# Fitting a nanobody to a phage tail assembly chaperone

A glutamate on one of this target's helices serves as a meeting point for hydrogen bonds, with asparagine, serine and tyrosine side chains from the starting nanobody converging on it. The target is a phage tail assembly chaperone protein (E, or 41 or 14) from Hyphomicrobiales, possibly just one domain of it. Every structure and outcome here is computed, with nothing measured in the lab.

Target sequence: MTKKATTANVILDYPFEHDGREISSLSFRRMRAGDTLIGEKYSNEEQAGFALLAVLAGVDLEVIERLDVEDLEKATRGAAPLMGKQGVLTLKQLDARDEYLTE

Starting nanobody: QVQLQESGGGLVQPGGSLRLSCAASGSISSFSRVGWYRQAPGKQRELVAAISFLGSTNYADSVKGRFTISRDNAKNTVYLQMNSLKPEDTAVYYCTAINIVSMKVYWGQGTQVTVSS

Computed backbone of the complex, before any changes:
Amino acid sequence: MTKKATTANVILDYPFEHDGREISSLSFRRMRAGDTLIGEKYSNEEQAGFALLAVLAGVDLEVIERLDVEDLEKATRGAAPLMGKQGVLTLKQLDARDEYLTE
Amino acid sequence: QVQLQESGGGLVQPGGSLRLSCAASGSISSFSRVGWYRQAPGKQRELVAAISFLGSTNYADSVKGRFTISRDNAKNTVYLQMNSLKPEDTAVYYCTAINIVSMKVYWGQGTQVTVSS
């Protein structure tokens, strides 16, 4: 029986200080139905995505905005399975070193 | 909402060239990975080429040196220049965009490329 992850911890390659603390990792929780309402506050898909990551990680939006771009992708990859079946499928496409899409 | 529409496909002789275009109806996110996949009859859909928002490219081994992907963000358009075409390049070519922040995937309807004498 395969158990779905309930959290994901992402270690940053490029830590930074925020409000006097070193940010070196992010821990994400599973997305809930109410979290989908975050996107309604933004017309910009990127801003909505940043806000979603911030909510799932329990951090200020500014923390997500200050991530190195490689850590942003790492965080998104780590959180994707927590966003449901579609997140897992999209993750496979982002890993497109594969010659073929899997079903 | 983004809609992708491919153009530029057709019939070409071996050794010939084609340029595919993929026009977006809305703004492609600046954090999008954009790419081309193809599917030949009886085969699974495969990656051909991808380009990051910063211009970094990735190609399938089978097309390296022959195909070039590029993007024009001001025109919301992605291009695939296909040179030295071979019969094995025959497929339906699909444009795709993946927003790396929202994890949303957009696909075009596809355009046929046929390489035959």
């Amino acid at each position: 029986m395969t158990k779905k992850a309930t959290t994901a911890n992402v270690i940053l390659d490029y830590p930074f200080e925020h409000d006097g603390r070193e940010i070196s990792s992010l821990s994400f929780r599973r997305m809930r139905a109410g979290d989908t309402l975050i996107g309604e506050k933004y017309s910009n898909e990127e801003q909505a995505g940043f806000a979603l990551l911030a909510v799932l990680a329990g951090v200020d939006l500014e923390v997500i905005e200050r991530l190195d771009v490689e850590d942003l992708e790492k965080a998104t990859r780590g959180a994707a399975p927590l966003m449901g079946k579609q997140g897992v499928l999209t993750l496979k496409q982002l890993d497109a070193r594969d010659e073929y899409l899997t079903e | 909402q983004v809609q992708l529409q491919e153009s530029g496909g057709g019939l070409v002789q071996p050794g010939g060239s084609l340029r595919l275009s993929c026009a977006a109806s809305g703004s492609i996110s600046s954090f999008s990975r954009v790419g081309w996949y193809r599917q030949a009859p009886g085969k699974q859909r495969e990656l051909v080429a991808a380009i990051s928002f910063l211009g970094s490219t990735n190609y399938a081994d089978s097309v390296k040196g022959r195909f070039t992907i590029s993007r024009d963000n001001a025109k919301n358009t992605v291009y695939l220049q296909m040179n030295s075409l071979k019969p094995e390049d025959t497929a339906v070519y699909y444009c795709t965009a993946i927003n790396i922040v929202s994890m949303k995937v957009y696909w075009g309807q596809g355009t046929q490329v046929t390489v035959s004498s």

Numbering runs sequentially along each chain, without an antibody numbering scheme. That glutamate is the target's Glu45. The nanobody's CDR3 loop spans from there to the target's Thr76, Thr90 and Leu94, while CDR1 meets the target's Glu46 and CDR2 its Val69.

All replacements are in the nanobody. Each mutant is built from, and compared with, the working design, meaning the best one so far.

## CDR1 and the span of CDR3

What happens with phenylalanine 31 to tyrosine and serine 102 to glutamine? Phe31, in CDR1, rests against the target's Glu46 and Leu72, while Ser102, in CDR3, hydrogen-bonds to its Glu45.

Result: Predicted affinity decreases, and no reliable binding pose emerges. Both side chains grow, so crowding is possible, but their effects cannot be separated.

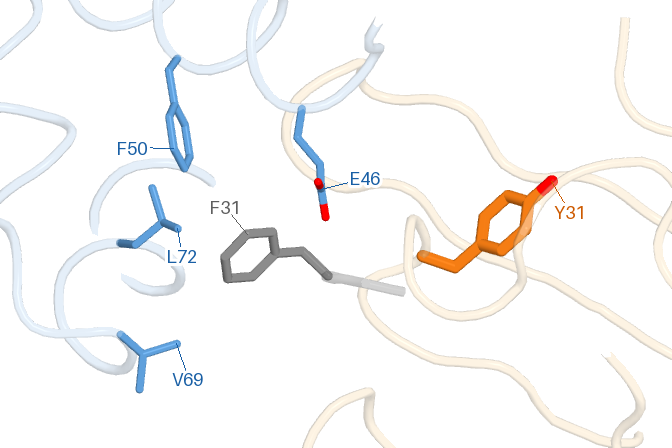
Phenylalanine 31 to tyrosine, overlaid on the working design's pose near target Glu46 and Leu72, with the old side chain gray, the new one orange and target residues blue. In every panel, a dashed line is a polar contact in that particular model; only those that persist from model to model count as bonds in the text.

How about phenylalanine 31 to histidine, threonine 96 to leucine and methionine 103 to tyrosine? Phe31 lies as before. In CDR3, Thr96 grazes the target's Gln93, and Met103 nestles among its Thr76, Thr90 and Leu94.

Result: Computed binding goes down, with the mutant's placement uncertain. A rigid ring may fit poorly where methionine can bend, though the other replacements could also be responsible.

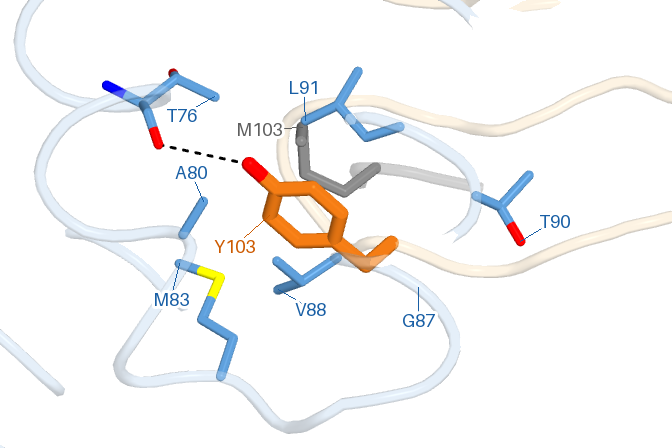
Methionine 103 to tyrosine, with target Thr76, Met83 and Thr90.

What do threonine 96 to glutamine and isoleucine 98 to valine do? Thr96 only skims the target's Gln93, while Ile98, also in CDR3, contacts both its Gln93 and Leu94.

Result: The pair is expected to enhance affinity and enters the working design. Gln96 hydrogen-bonds to the target's Gln93, and Val98 keeps the contact with its Leu94. The longer amide plausibly reaches a partner that threonine cannot, perhaps helped by a smaller neighbor.

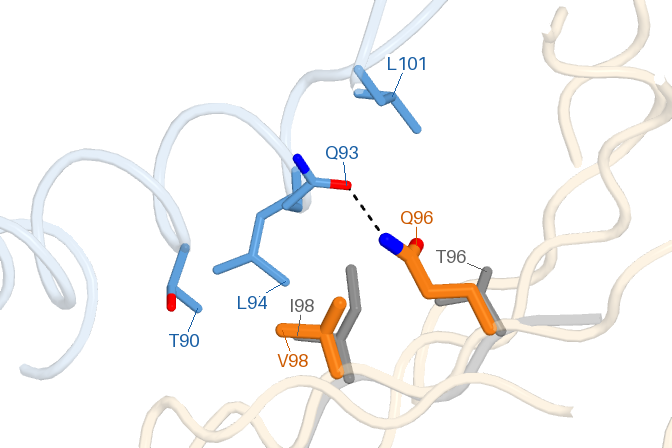
Threonine 96 to glutamine and isoleucine 98 to valine, with target Gln93 and Leu94.

## CDR2 and the middle of CDR3

What follows from phenylalanine 53 to leucine, valine 105 to glutamine and tyrosine 106 to valine? Phe53, in CDR2, now leans on the target's Val69 and Glu73. In CDR3, Val105 touches the target's Thr90 and Tyr106 hydrogen-bonds to its Glu45.

Result: This is a large predicted loss, leaving no dependable pose. Valine cannot supply tyrosine's hydrogen bond, which is one possible cause alongside reduced nonpolar packing.

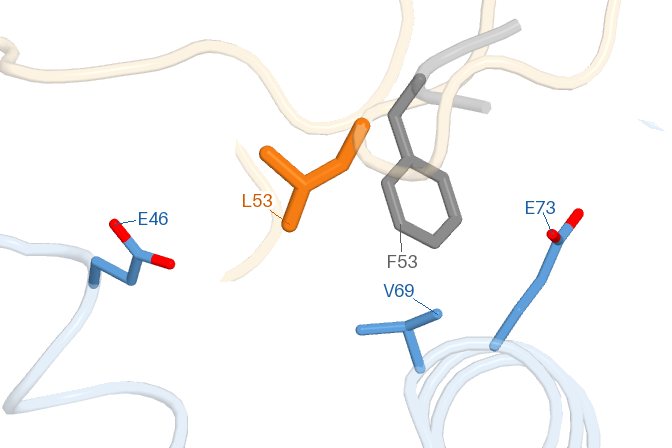
Phenylalanine 53 to leucine, with target Val69 and Glu73.

And phenylalanine 53 to tyrosine, isoleucine 100 to valine and lysine 104 to arginine? Phe53 sits as before. In CDR3, Ile100 lies against the target's Glu73 and Leu94, its backbone bonded to the target's Thr76, while Lys104 brushes the target's Glu45.

Result: Predicted affinity falls sharply, and the complex cannot be modelled with confidence. Each replacement is conservative, which suggests a shape-sensitive fit without revealing where.

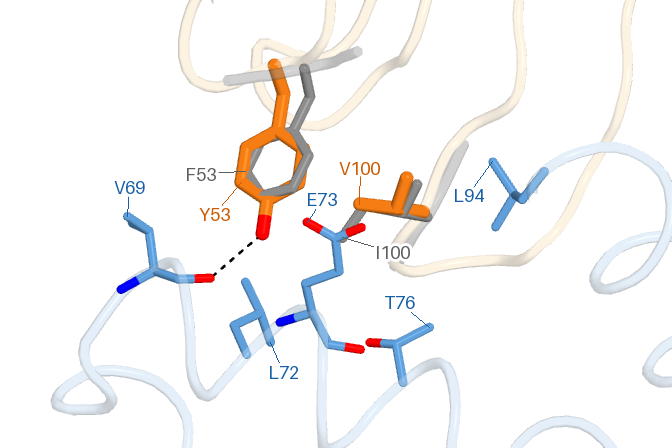
Phenylalanine 53 to tyrosine and isoleucine 100 to valine, with target Val69, Glu73 and Leu94.

What does serine 102 to histidine do alone? The serine sits against the target's Glu45 and hydrogen-bonds to it.

Result: It is expected to reduce affinity. His102 still bonds to the target's Glu45, but the nanobody's Asn99 no longer does, and its Val101 leaves the target's Glu46. The bigger side chain probably disturbs its neighbors in the loop.

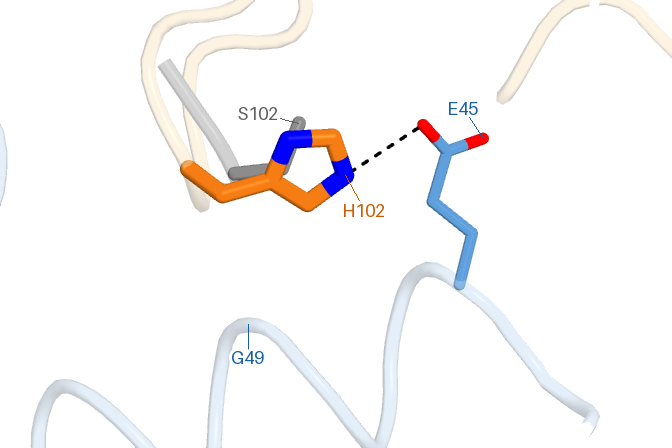
Serine 102 to histidine, with target Glu45 and Gly49.

What comes of asparagine 99 to histidine with methionine 103 to tryptophan? Asn99, in CDR3, hydrogen-bonds to the target's Glu45, and Met103 fits against its Thr76, Thr90 and Leu94.

Result: The combination is predicted to be severely damaging, and no convincing pose is found. Either new ring might be too bulky for its place.

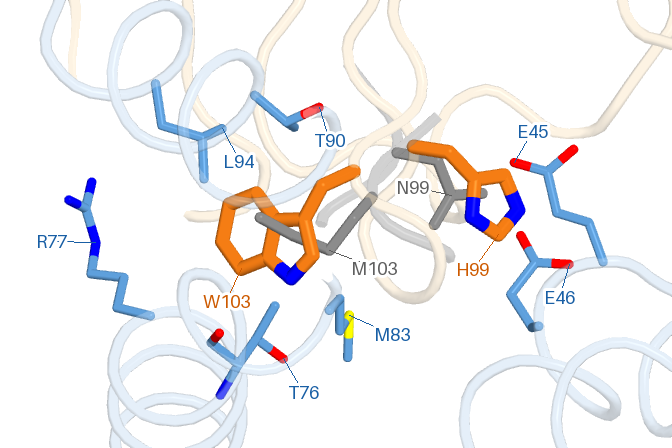
Asparagine 99 to histidine and methionine 103 to tryptophan, overlaid on the working design's pose near target Glu45, Thr76 and Leu94.

## CDR3 along the helix around the target's Thr90

How does valine 105 to tyrosine fare? The valine, late in CDR3, rests only on the target's Thr90.

Result: Computed binding goes up, and Tyr105 is carried forward. It spreads across the target's Leu89, Thr90 and Gln93. A broad ring probably covers this helix face better than a short branched side chain.

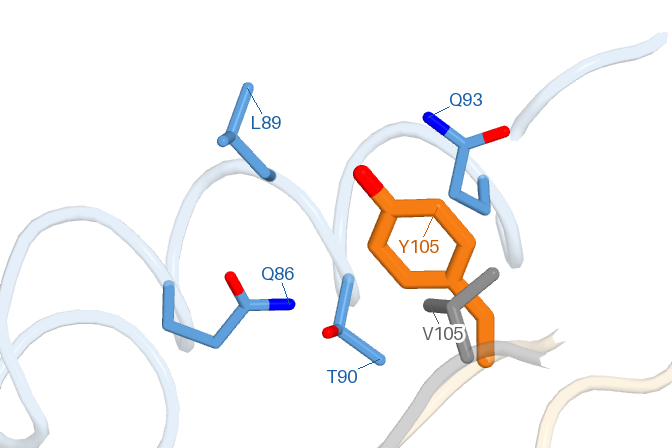
Valine 105 to tyrosine, with target Leu89, Thr90 and Gln93.

What about tyrosine 105 to methionine? The ring being replaced covers the target's Leu89, Thr90 and Gln93.

Result: This one is a predicted loss. Of those target residues, Met105 keeps only Gln93, and a new hydrogen bond to it from the nanobody's framework Tyr37 does not compensate. Breadth seems to matter here more than nonpolar character alone.

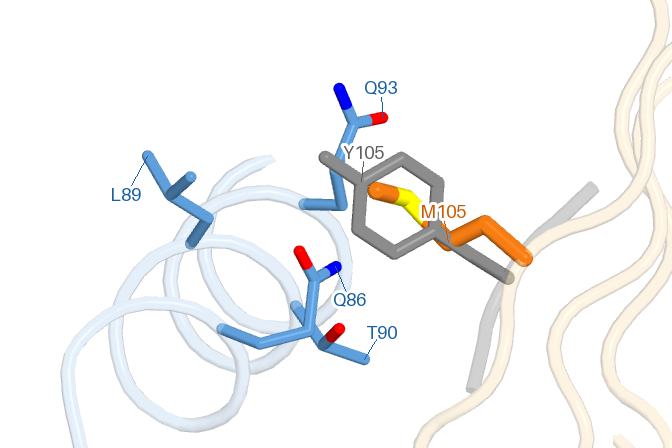
Tyrosine 105 to methionine, with target Leu89, Thr90 and Gln93.

What is the effect of valine 98 to serine plus isoleucine 100 to alanine? Both CDR3 residues press on the target's Leu94, and Ile100 also meets its Glu73.

Result: Predicted affinity drops steeply, with no trustworthy pose. Shrinking both side chains likely strips away the nonpolar cover over that leucine.

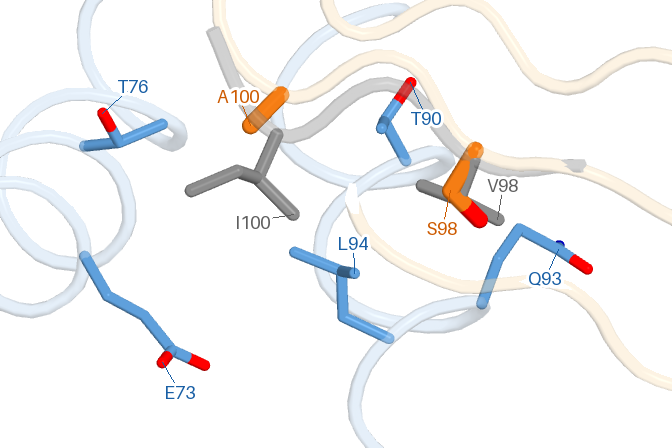
Valine 98 to serine and isoleucine 100 to alanine, overlaid on the working design's pose near target Glu73 and Leu94.

## CDR1 and the flanks of CDR2 and CDR3

What happens with arginine 33 to aspartate, valine 34 to methionine and asparagine 58 to serine? Arg33, in CDR1, lies on the target's Leu94. Neither Val34 beside it nor Asn58 in CDR2 makes steady contact.

Result: Predicted affinity increases, and all three join the working design. The backbones of Asp33 and Met34 hydrogen-bond to the target's Arg97, and Asp33 still touches its Leu94. Ser58 settles against the target's Leu101 and Thr102, while the nanobody's Tyr59 pairs backbones with that threonine.

Removing a positive charge may let the target's Arg97 approach, even though Asp33 sits near its like-charged Glu73. The credit remains shared among the replacements.

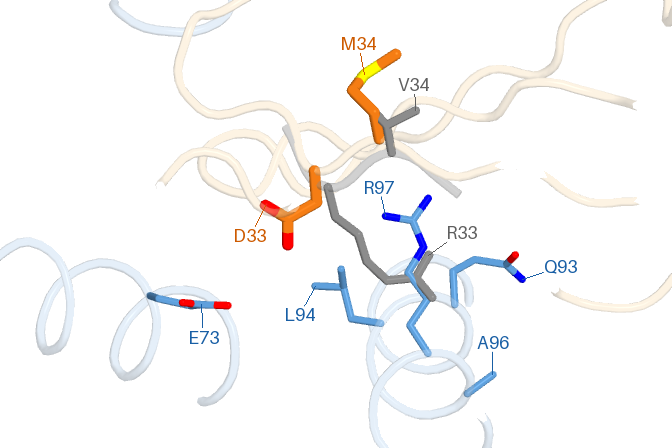
Arginine 33 to aspartate and valine 34 to methionine, with target Glu73, Leu94 and Arg97.

What about glutamine 96 to asparagine together with tyrosine 106 to alanine? Gln96 now hydrogen-bonds to the target's Gln93 and Arg97, and Tyr106 to its Glu45.

Result: Computed binding goes down markedly. Asn96 keeps both side-chain partners, but its backbone bond to the target's Arg97 disappears, as does that of the nanobody's Met34. Ala106 makes no steady contact. Weakening both ends of CDR3 may explain the cost.

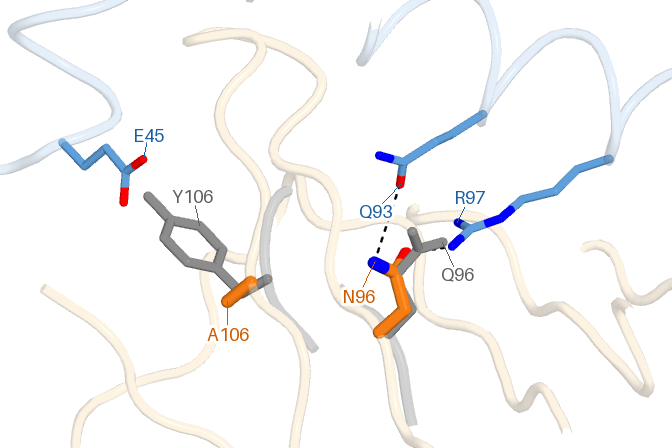
Glutamine 96 to asparagine and tyrosine 106 to alanine, with target Glu45, Gln93 and Arg97.

What does aspartate 33 to leucine do? Asp33 touches the target's Leu94, lies near its Glu73 and bonds through the backbone to its Arg97.

Result: The replacement is expected to reduce affinity greatly, and the pose becomes unreliable. Although leucine removes a possible repulsion, the aspartate's charge or compact shape may matter more beside the target's arginine.

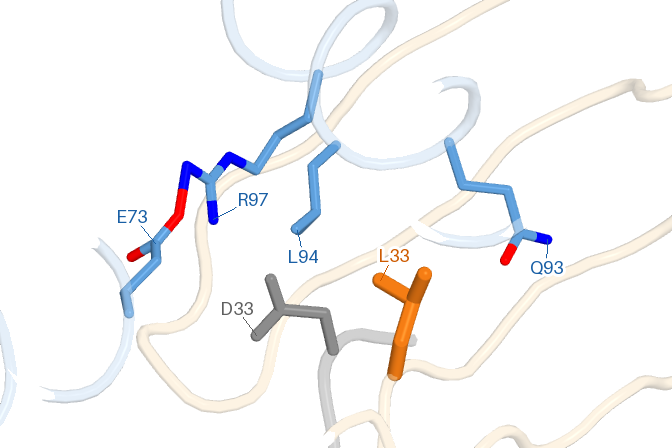
Aspartate 33 to leucine, with target Glu73, Leu94 and Arg97.

How does phenylalanine 31 to tyrosine fare by itself? The phenylalanine now sits among the target's Glu46, Phe50 and Leu72.

Result: Predicted affinity decreases. Tyr31 keeps the same neighbors, so local contacts do not explain the outcome. Elsewhere, the nanobody's Asp33 loses its bond to the target's Arg97, and its Lys64 comes away from the target's Thr102. The added hydroxyl may shift the whole nanobody a little.

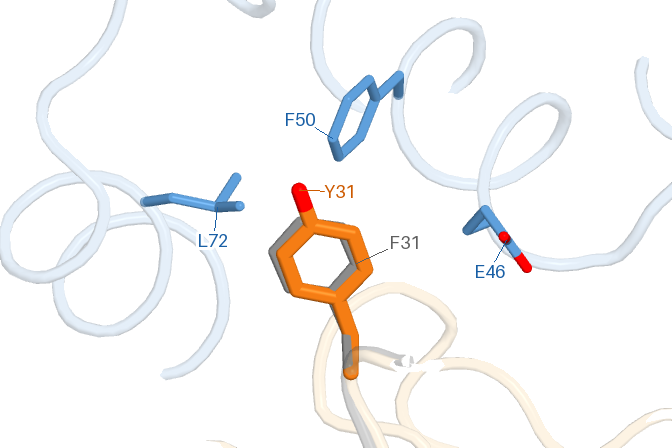
Phenylalanine 31 to tyrosine, with target Glu46, Phe50 and Leu72.

What follows from serine 58 to asparagine, glutamine 96 to threonine and tyrosine 105 to threonine? Ser58 meets the target's Leu101 and Thr102, Gln96 bonds to its Gln93 and Arg97, and Tyr105 covers its Leu89, Thr90 and Gln93.

Result: A large predicted loss follows, with no settled pose. Positions 58 and 96 revert to their starting residues while 105 loses its ring, so several supports probably go at once.

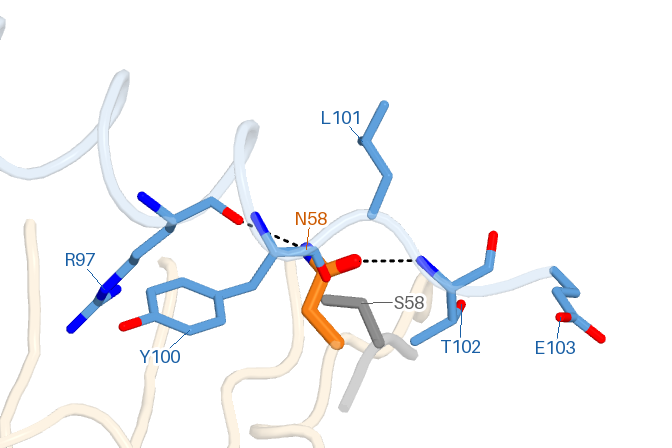
Serine 58 to asparagine, with target Arg97, Leu101 and Thr102.

And aspartate 33 to asparagine with methionine 34 to leucine? Both CDR1 residues bond through their backbones to the target's Arg97, and Asp33 also touches its Leu94.

Result: The pair is predicted to be strongly damaging. Asn33 retains the backbone bond but leaves the target's Leu94, and Leu34 only grazes its Arg97. The nanobody's Ser58 and Tyr59 also lose the target's Thr102. Either the missing charge or a reshaped CDR1 could be responsible.

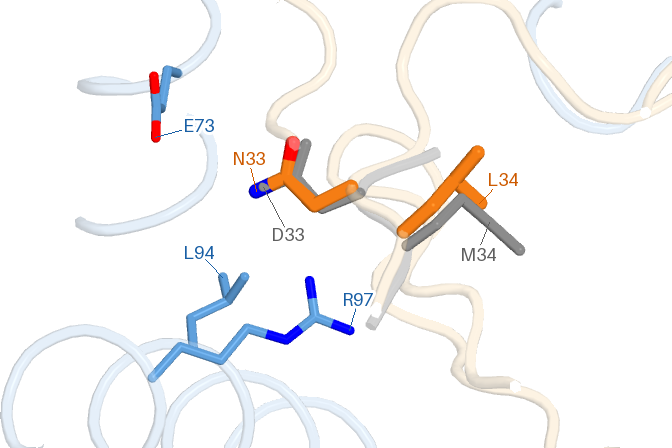
Aspartate 33 to asparagine and methionine 34 to leucine, with target Glu73, Leu94 and Arg97.

## CDR3 and CDR1 across the helices

What comes of asparagine 99 to arginine and methionine 103 to serine? Asn99 bonds to the target's Glu45. Met103 now fills a hollow lined by the target's Thr76, Ala80, Met83, Thr90, Leu91 and Leu94.

Result: Computed binding goes far down, and no credible pose remains. Arginine could in principle pair with the glutamate, but it may be too long, and serine would leave the hollow largely empty.

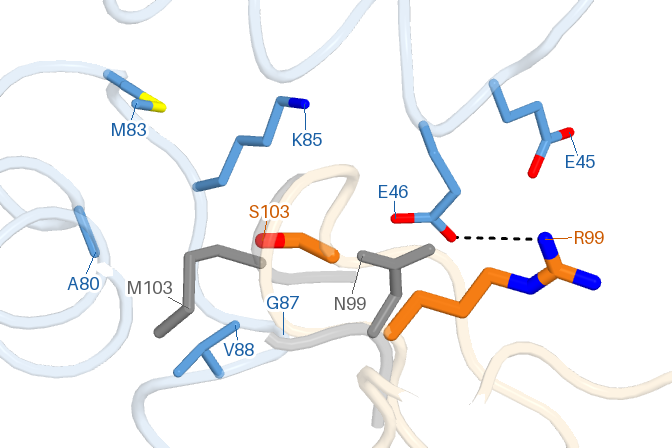
Asparagine 99 to arginine and methionine 103 to serine, with target Glu45, Ala80 and Met83.

How about methionine 34 to threonine plus valine 98 to alanine? Met34's backbone bonds to the target's Arg97, and Val98 rests on its Leu94.

Result: Predicted affinity decreases substantially. Thr34 loses the hydrogen bond, and Ala98 only skims the target's Thr90 and Leu94. Alanine is probably too short, while methionine may help indirectly by positioning the backbone.

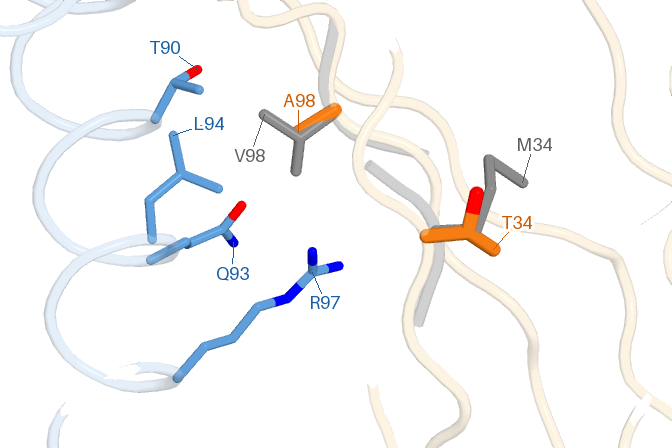
Methionine 34 to threonine and valine 98 to alanine, with target Thr90, Leu94 and Arg97.

What do serine 29 to alanine and serine 32 to glutamine do? In CDR1, Ser29 hydrogen-bonds to the target's Glu46, while Ser32 has no steady contact.

Result: The pair is predicted to be advantageous and is kept. Both new side chains merely brush the target's Glu46. However, the nanobody's Phe31 backbone and Asn99 gain hydrogen bonds to that glutamate, and its Ile28 backbone gains one to the target's Asn44. The loop may be settling into a better position.

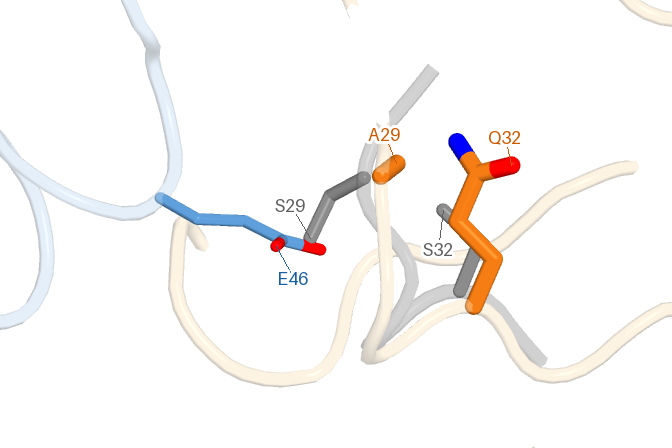
Serine 29 to alanine and serine 32 to glutamine, with target Glu46.

## The whole interface

That mutant is the best design overall, with a confidently modelled interface and predicted binding far better than the start. It carries Ala29, Gln32, Asp33, Met34, Ser58, Gln96, Val98 and Tyr105.

Final nanobody: QVQLQESGGGLVQPGGSLRLSCAASGSIASFQDMGWYRQAPGKQRELVAAISFLGSTSYADSVKGRFTISRDNAKNTVYLQMNSLKPEDTAVYYCQAVNIVSMKYYWGQGTQVTVSS

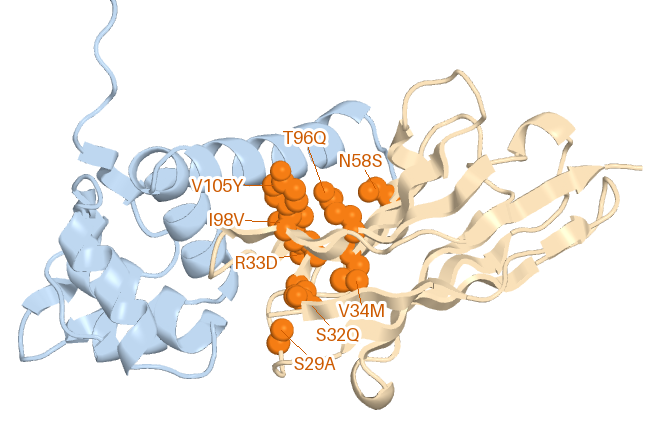
The final complex, with the target pale blue, the nanobody pale orange and side chains that differ from the start as orange spheres.

## What this target wants from a binder

The predictions favor nonpolar cover over the target's helices. Nanobody Val98 and Ile100 rest on the target's Leu94, a flexible Met103 fills the adjoining hollow, and a broad Tyr105 spans the target's Leu89, Thr90 and Gln93. Nanobody Phe31 covers the target's Phe50 and Leu72, and Phe53 its Val69.

Around that core, they favor well-placed hydrogen bonds. Nanobody Asn99, a small Ser102 and Tyr106 serve the target's Glu45, while the CDR1 backbone engages its Asn44 and Glu46. The target's Arg97 is met by Gln96 and the backbones of Asp33 and Met34, and its terminal loop by Ser58, Tyr59 and Lys64.

The clearest things to avoid, each predicted to cost affinity alone, are tyrosine at nanobody position 31, leucine at 33, histidine at 102 and methionine in place of Tyr105. With less certainty, because the changes come in groups, the predictions also disfavor going smaller than Val98 or Ile100, putting a ring or a serine at 103, and replacing Met34, Phe53, Asn99 or Tyr106.